Our target was the C-terminal domain of a bacterial FliG flagellar motor switch protein: MGSLDKTTESMILSSIDGIDPDVANEIRKLRFKFEDVQKIDDEGIRLILREVSSEDLLVALKTASDELKIKIFTNMSDRIANMLQEDLKLLGPTKISAVEKAQQKIVSICRHLEENGTIMIGQGEALV

The binder started as this 85-residue miniprotein: SEADRERLEYLLGLLEYQQRRFKRYSKEFIKMLKNGGEEDPEDIMEVGRNVLKIAAAMVAAVEDIPEAMEEAAEEEAKEKKKKKN

Computed backbone of the complex, before any changes:
Amino acid sequence: MGSLDKTTESMILSSIDGIDPDVANEIRKLRFKFEDVQKIDDEGIRLILREVSSEDLLVALKTASDELKIKIFTNMSDRIANMLQEDLKLLGPTKISAVEKAQQKIVSICRHLEENGTIMIGQGEALV
Amino acid sequence: SEADRERLEYLLGLLEYQQRRFKRYSKEFIKMLKNGGEEDPEDIMEVGRNVLKIAAAMVAAVEDIPEAMEEAAEEEAKEKKKKKN
Repeated sequence: MGSLDKTTESMILSSIDGIDPDVANEIRKLRFKFEDVQKIDDEGIRLILREVSSEDLLVALKTASDELKIKIFTNMSDRIANMLQEDLKLLGPTKISAVEKAQQKIVSICRHLEENGTIMIGQGEALV
Repeated sequence: SEADRERLEYLLGLLEYQQRRFKRYSKEFIKMLKNGGEEDPEDIMEVGRNVLKIAAAMVAAVEDIPEAMEEAAEEEAKEKKKKKN
């Protein structure tokens, strides 16, 4: 998410949805952040993981929320997930710029897969 | 310079980290092959592929270390000349 709180962002995007849903979806795609990967469905996550190197994934997960880590690890084999979790524990100090670079690579992969229709991002549909 | 020494220490640390991963994944791969019969073939292949990827990362780090050592030595010599002048 950006610096706007989620409630304010949701209200603005809902207003734009009422005017032009395609514009609202384009804005959602531009606002897509690394932590938003957890909002992608399980099949989408598995497709993203095919494209991401384990090195980039480990570095990117250094600062990731527990929710995102769980989403990622439940979408790979138990054996590999356990081995990567141990790798993450053993990963030494890492520059913030390297973490951000790895996270941006993953975001770029997500955007590429969305552009070719493989996954869906930018929907923002949190309905009850 | 300090930057060149920091780069060398980073490469050596990265190599050590990847070597530890390689050892763990290789042991797991061999263990799975020894278990025979009951291991999921796709899991065996996935672990094997990761062994190869880690080996490639180790080779890349090894290839960069001699250059980093030479650069650190050159920077040290340059700084000594500056102090003498």

Let's get our bearings at the site. The target offered a mostly helical surface, with the greasy side chains of L58, I80, M83, L90 and L91 among charged ones such as E55, R79 and D87. From the binder's first helix, Y17, R21, R24 and Y25 gathered around target D87, while E28 and M32 met target R79, as did E39 from the binder's loop. The second helix touched target E55, S77 and I80.

Every structure here is a model, and every effect on binding is a computed estimate that no experiment has checked. Each round was compared with the baseline, the best design up to that point.

## Round 1: Y17W

We begin in the binder's first helix with Y17W. The tyrosine had rested against target L90 and L91 and hydrogen-bonded to the backbone of D87.

This mutation was predicted to be advantageous, and it entered the baseline. Tryptophan kept the backbone bond and the L91 contact, gave up L90, and lay against target E55, L58 and D87. Its larger ring probably covered more of this partly greasy patch, outweighing a hydrogen bond lost between binder E46 and target S77.

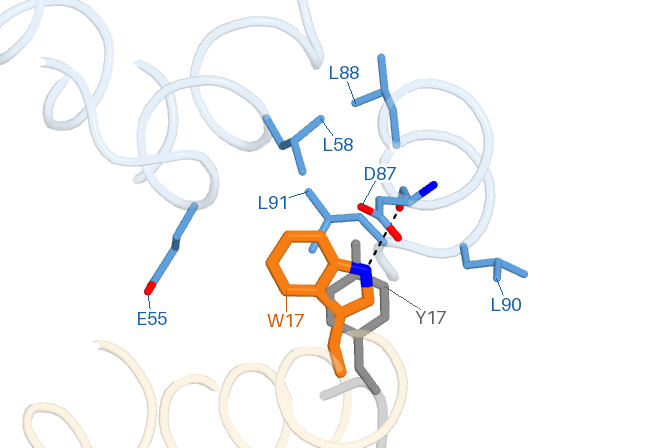
Y17W near target L58, D87 and L91, with the old side chain gray, the new one orange and target residues blue. Each close-up shows one of several predicted models, with close polar atoms joined by dashes; the description keeps to bonds found in a majority of the models.

## Round 2: R24L

Next came R24L. This arginine formed a salt bridge with target D87, hydrogen-bonded to the backbone of M83 and leaned on E86.

The result was a predicted loss. Leucine touched target M83, E86, D87 and L90 but could make neither polar bond, and binder W17 slipped off L58 and D87. Beside two acidic residues, greasy contact was apparently a poor trade for positive charge.

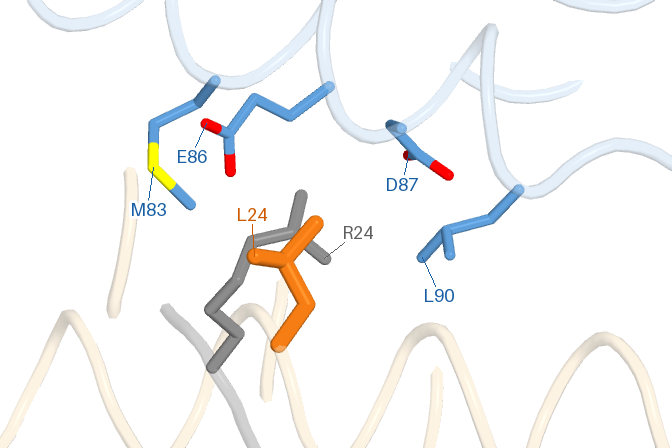
R24L beside target M83, E86, D87 and L90.

## Round 3: E28M and E39I

Here the binder took two mutations, E28M in the first helix and E39I in the loop. Both glutamates had formed salt bridges with target R79, and E28 also touched M83.

The pair was predicted to be tolerated, with no real change, and the baseline stayed. M28 lay against target R79 and M83, I39 found no lasting partner, and binder E46 regained its bond to target S77. The two salt bridges seemed dispensable, although the other contacts may have compensated.

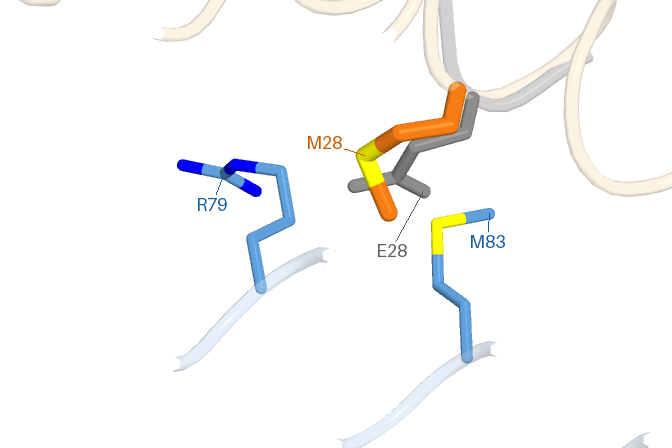
E28M alongside target R79 and M83.

## Round 4: Y25I

Now consider Y25I, in the binder's first helix. The tyrosine lay against target M83 and D87 and hydrogen-bonded to the latter.

Isoleucine was predicted to be damaging. It kept only the M83 contact, probably because it lacked both the reach and the hydroxyl needed to engage D87.

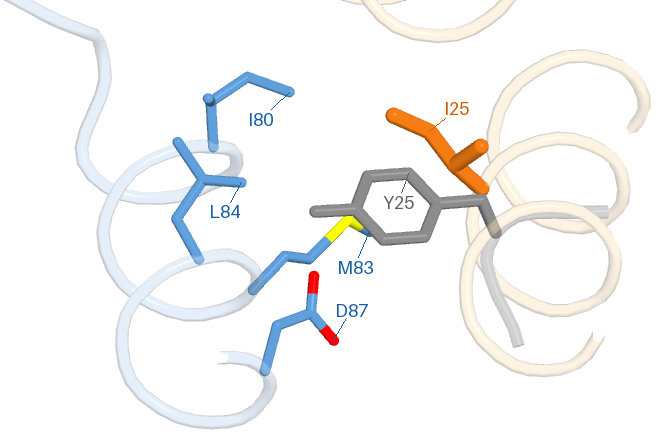
Y25I among target I80, M83, L84 and D87.

## Round 5: Y25G

Y25G removed that same side chain altogether, taking away the ring that spanned target M83 and D87.

The predicted loss was large. Glycine hardly reached M83, and binder E28 lost its contact with that residue too. The mutation probably left a gap in the interface, and glycine's flexibility may also have loosened the helix.

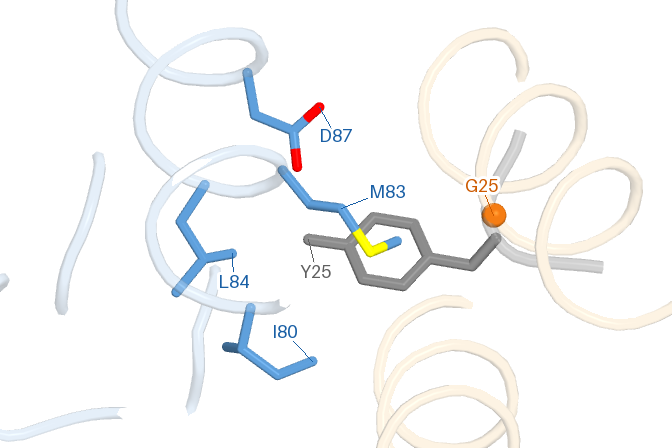
Y25G with target M83 and D87 nearby.

## Round 6: Y25L

What about Y25L? Leucine, which sits comfortably in helices, replaced the tyrosine that touched target M83 and bonded to D87.

This was predicted to be severely damaging. Like isoleucine, leucine held M83 and lost D87, again suggesting that greasy bulk could not replace the ring and hydroxyl. The contacts did not clearly explain why it fared worse than isoleucine.

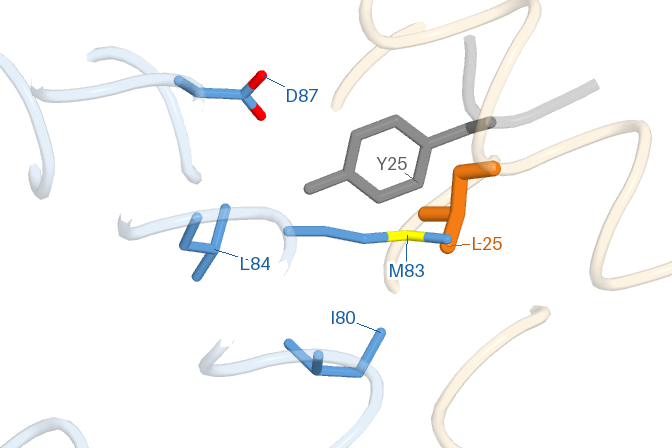
Y25L facing target I80, M83, L84 and D87.

## Round 7: R21N

One helical turn earlier, we come to R21N. In the baseline, this binder arginine hydrogen-bonded to target S54 and lay against D87, forming a salt bridge with it.

A large predicted loss followed, and the binder could no longer be placed reliably on the target. Asparagine is polar but short and neutral, so it presumably could not link the two sides of the site.

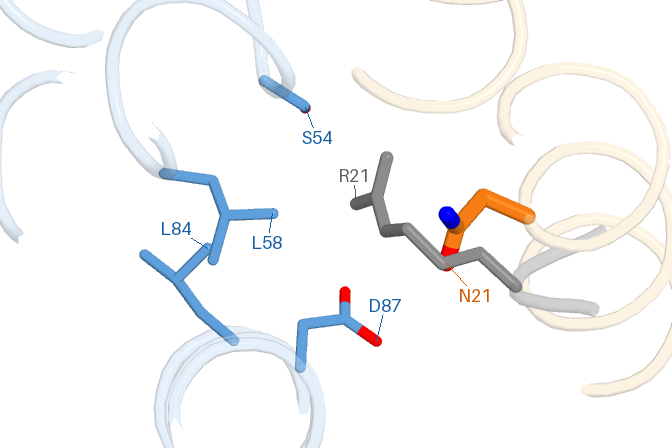
R21N in the region of target S54, L58, L84 and D87.

## Round 8: Y25P

With Y25P, proline took the place of the binder tyrosine that engaged target M83 and D87.

The mutation was predicted to be highly damaging, leaving no trustworthy model of the complex. Beyond removing the ring and hydroxyl, proline lacks the backbone NH that a helix needs, so it may have distorted the helix carrying the D87 contacts.

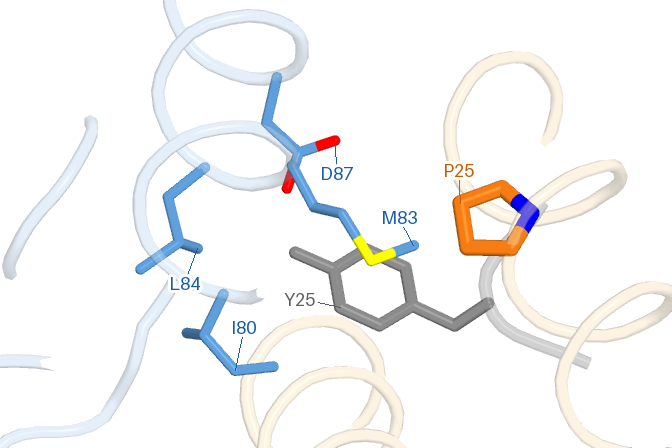
Y25P laid onto the earlier design's pose, near target M83 and D87.

## Round 9: R7Q and L14M

Two mutations arrived together near the start of the binder's first helix, R7Q and L14M. R7 had no consistent contact with the target, while L14 touched E55.

Together they gave a predicted gain, and both joined W17 in the baseline. Q7 likewise had no regular partner, whereas M14 kept target E55 and added L91. Methionine's longer, flexible chain may have extended the greasy contact, but neither mutation was tested alone, so we cannot assign the credit.

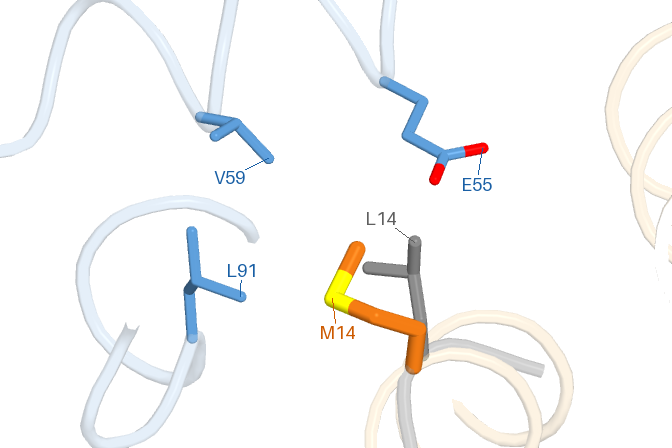
L14M beside target E55, V59 and L91.

## Round 10: R21L

R21L put a hydrophobic side chain where the binder's arginine had linked target S54 and D87.

The prediction was a heavy loss, with no dependable placement of the binder. Although target leucines lay nearby, leucine could supply neither the hydrogen bond nor the salt bridge, which probably mattered more.

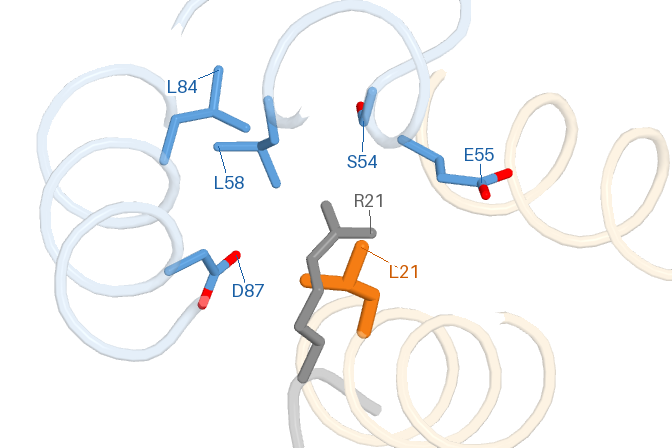
R21L near target S54, E55, L58, L84 and D87.

## Round 11: M14S

Then came M14S, at the binder methionine that rested on target E55 and L91.

Serine was predicted to be damaging. It only grazed E55 and lost L91, so this position seemed to need a longer, nonpolar side chain. That still did not tell us whether methionine alone improved on the original leucine.

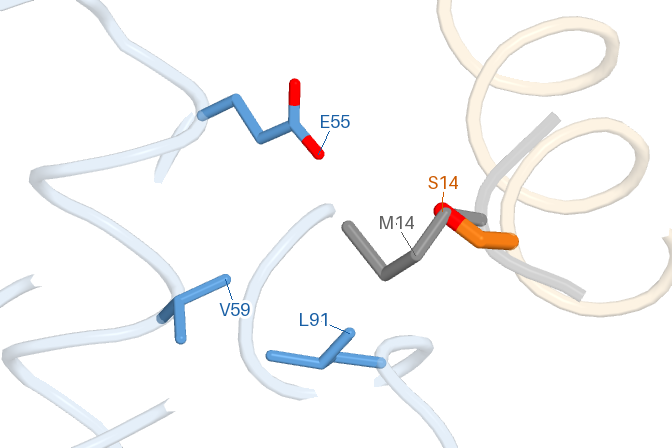
M14S opposite target E55, V59 and L91.

## Round 12: E46M

Let's cross to the binder's second helix for E46M. The glutamate lay against target I80.

This mutation was predicted to be tolerated, making little difference, and was not carried forward. Methionine touched I80 as well, suggesting that either side chain's carbons could serve. Elsewhere, binder D43 and N50 gained hydrogen bonds to target S77 and S54, while binder M14 lost E55.

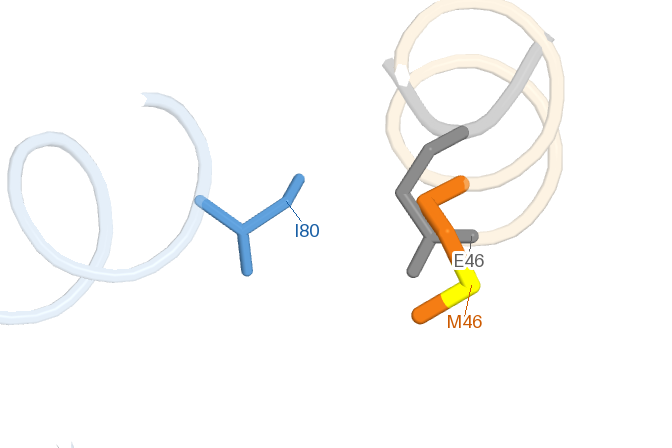
E46M next to target I80.

## Round 13: R21D

R21D reversed the charge of the binder residue that bonded to target S54 and paired with D87.

It was predicted to be strongly damaging, and no convincing bound arrangement emerged. Aspartate lacked arginine's length and positive charge, and would probably also have been repelled by D87.

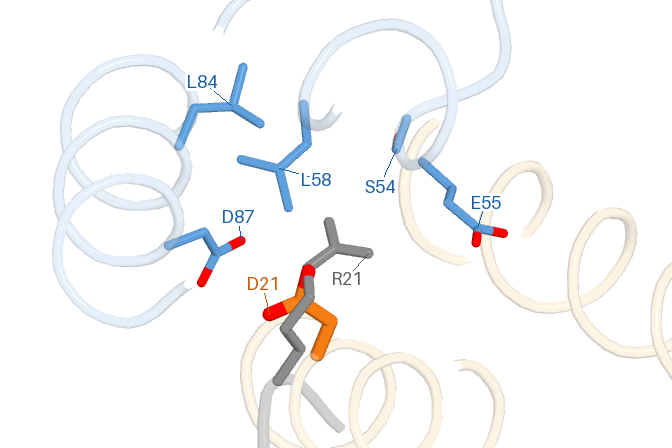
R21D with target S54, E55 and D87 around it.

## Round 14: R24Q and E39M

This round combined R24Q and E39M. Binder R24 had engaged target E86, D87 and the M83 backbone, while binder E39 formed a salt bridge with R79.

The combination brought a predicted loss. Q24 only brushed target M83, M39 only brushed R79, and binder Y25 no longer lay against D87. Rounds 2 and 3 made the missing arginine the likelier cause, although this pair could not separate the two effects.

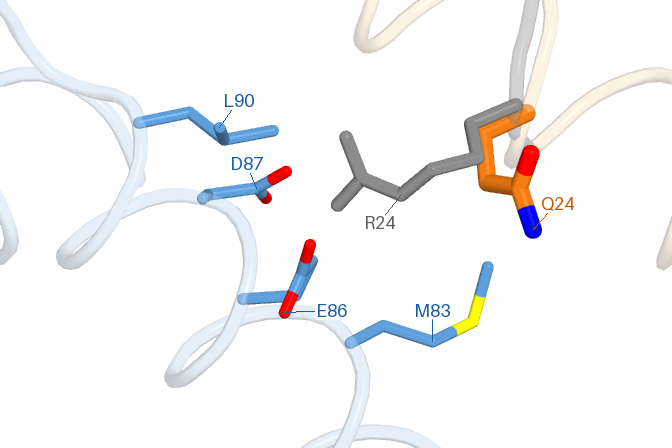
R24Q near target M83, E86, D87 and L90.

## Round 15: V47Y

In the binder's second helix, V47Y enlarged a valine that made only glancing contact with target R79 and I80.

Here the predicted loss was large. Tyrosine did press against target R79, I80 and M83, but binder Y25 stopped lying against D87 and binder E28 lost M83. The ring probably crowded the first helix, so new contacts came at the expense of more useful ones.

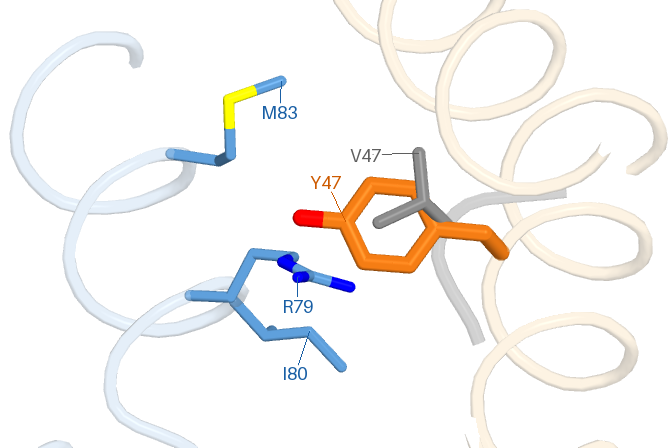
V47Y against target R79, I80 and M83.

## Round 16: E6D and D43H

E6D and D43H fell in the binder's first and second helices, respectively. E6 had no stable target contact, and D43 just skimmed target S77 and R79.

These two were predicted to be very damaging. D6 faintly touched target K95, H43 faintly touched S77, and binder K53 gained a hydrogen bond to the target's V52 backbone. Those small shifts did not explain the outcome. Losing a negative charge near R79 may have contributed, as may aspartate's weaker preference for helices, but neither mutation was isolated.

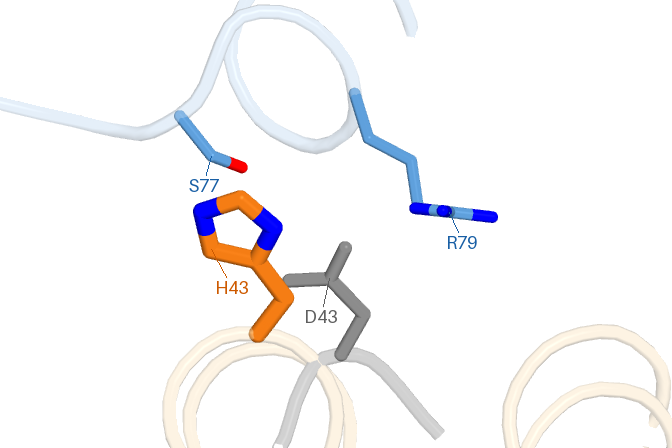
D43H close to target S77 and R79.

## Round 17: K53Q

Farther along the binder's second helix was K53Q. This lysine had no persistent contact with the target.

Glutamine was predicted to be advantageous and became part of the baseline. It settled against target S53 and hydrogen-bonded to both the backbone and side chain of S54. Binder N50 also bonded to S54, and binder D43 engaged target S77 and R79. An amide can both donate and accept hydrogen bonds, which probably suited these serines better than lysine's charged tip.

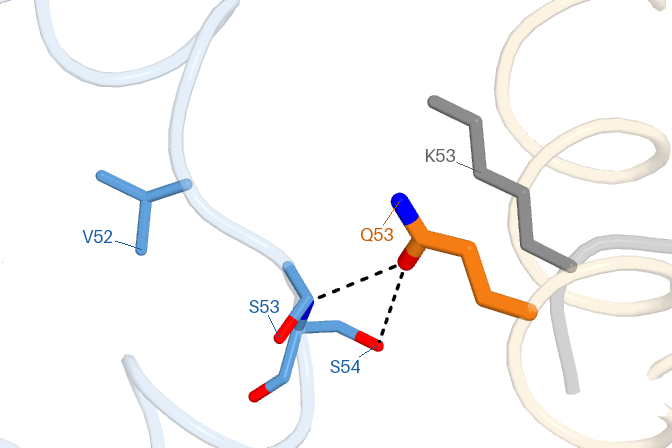
Binder K53Q beside target V52, S53 and S54.

## Round 18: R21P

R21P placed proline within the binder's first helix, replacing the arginine between target S54 and D87.

The outcome was a steep predicted loss, with the binder's position left uncertain. As with the other replacements here, the arginine's reach and charge were gone, and proline may have bent the helix as well.

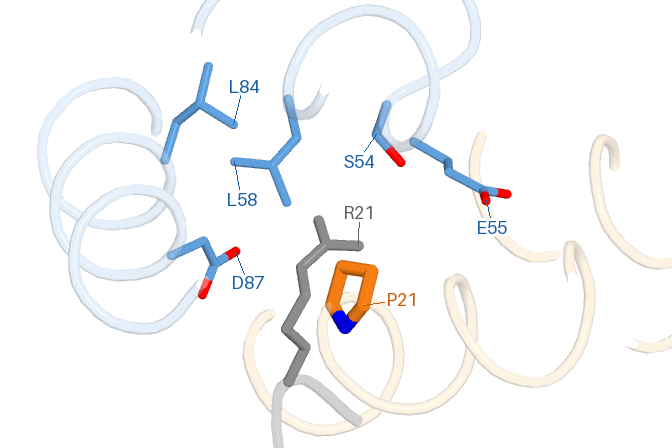
R21P in the vicinity of target S54, L58 and D87.

## Round 19: W17F

Now take W17F. The binder's tryptophan lay against target L58, D87 and L91 and hydrogen-bonded to the D87 backbone.

Phenylalanine was predicted to be damaging, so tryptophan stayed. The new ring touched the same residues plus L90, but lost the hydrogen bond. Binder R24, D43 and Q53 each lost a polar link to the target too. Since tyrosine and tryptophan had both bonded to that backbone, the position seemed to reward a ring with a hydrogen-bond donor.

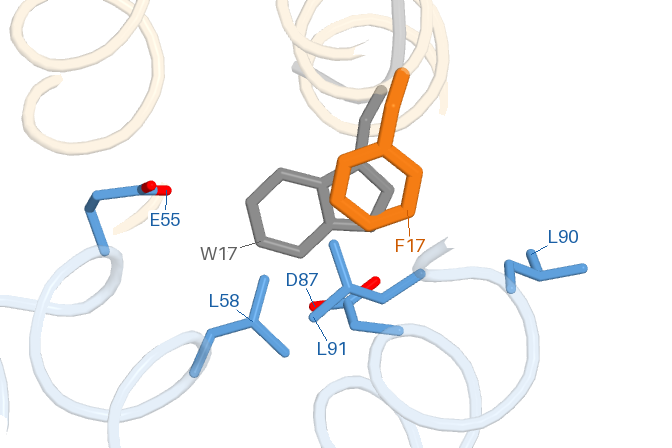
W17F among target E55, L58, D87, L90 and L91.

## What the target asked for

The best design overall came from round 17 and carried R7Q, L14M, Y17W and K53Q: SEADREQLEYLLGMLEWQQRRFKRYSKEFIKMLKNGGEEDPEDIMEVGRNVLQIAAAMVAAVEDIPEAMEEAAEEEAKEKKKKKN

It showed a large predicted gain over the start, with a confidently modeled interface. In that model, binder Q7 also hydrogen-bonded to target K95, a contact absent when the mutation first appeared.

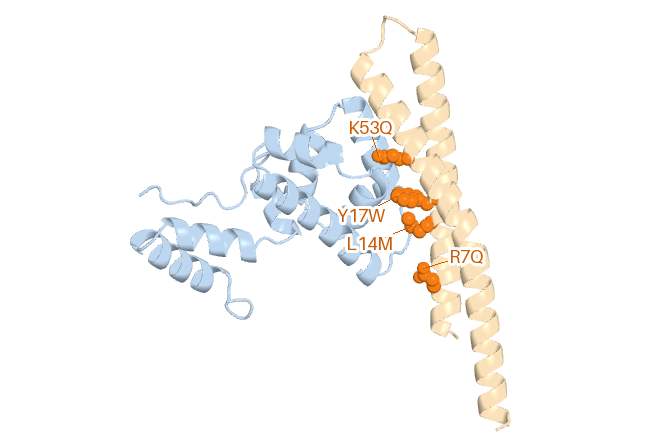
The whole final complex, with the target pale blue, the binder pale orange and the side chains that differ from the start as orange spheres.

So what should we take away? The predictions favored a binder built around target D87, with arginines at 21 and 24, tyrosine at 25 and tryptophan at 17. Positions 21 and 25 were especially sensitive, and every replacement at either brought a predicted loss. Around that core, the models favored a long nonpolar side chain at binder position 14, toward target L91, and glutamine at 53, toward the target's S53 and S54.

Binder positions 28, 39 and 46 appeared more forgiving, while keeping D43 near target R79 looked prudent. The predictions argued against trading the polar bonds around D87 for purely greasy contact, putting glycine or proline at the first helix's key positions, or crowding position 47 with a bulky ring.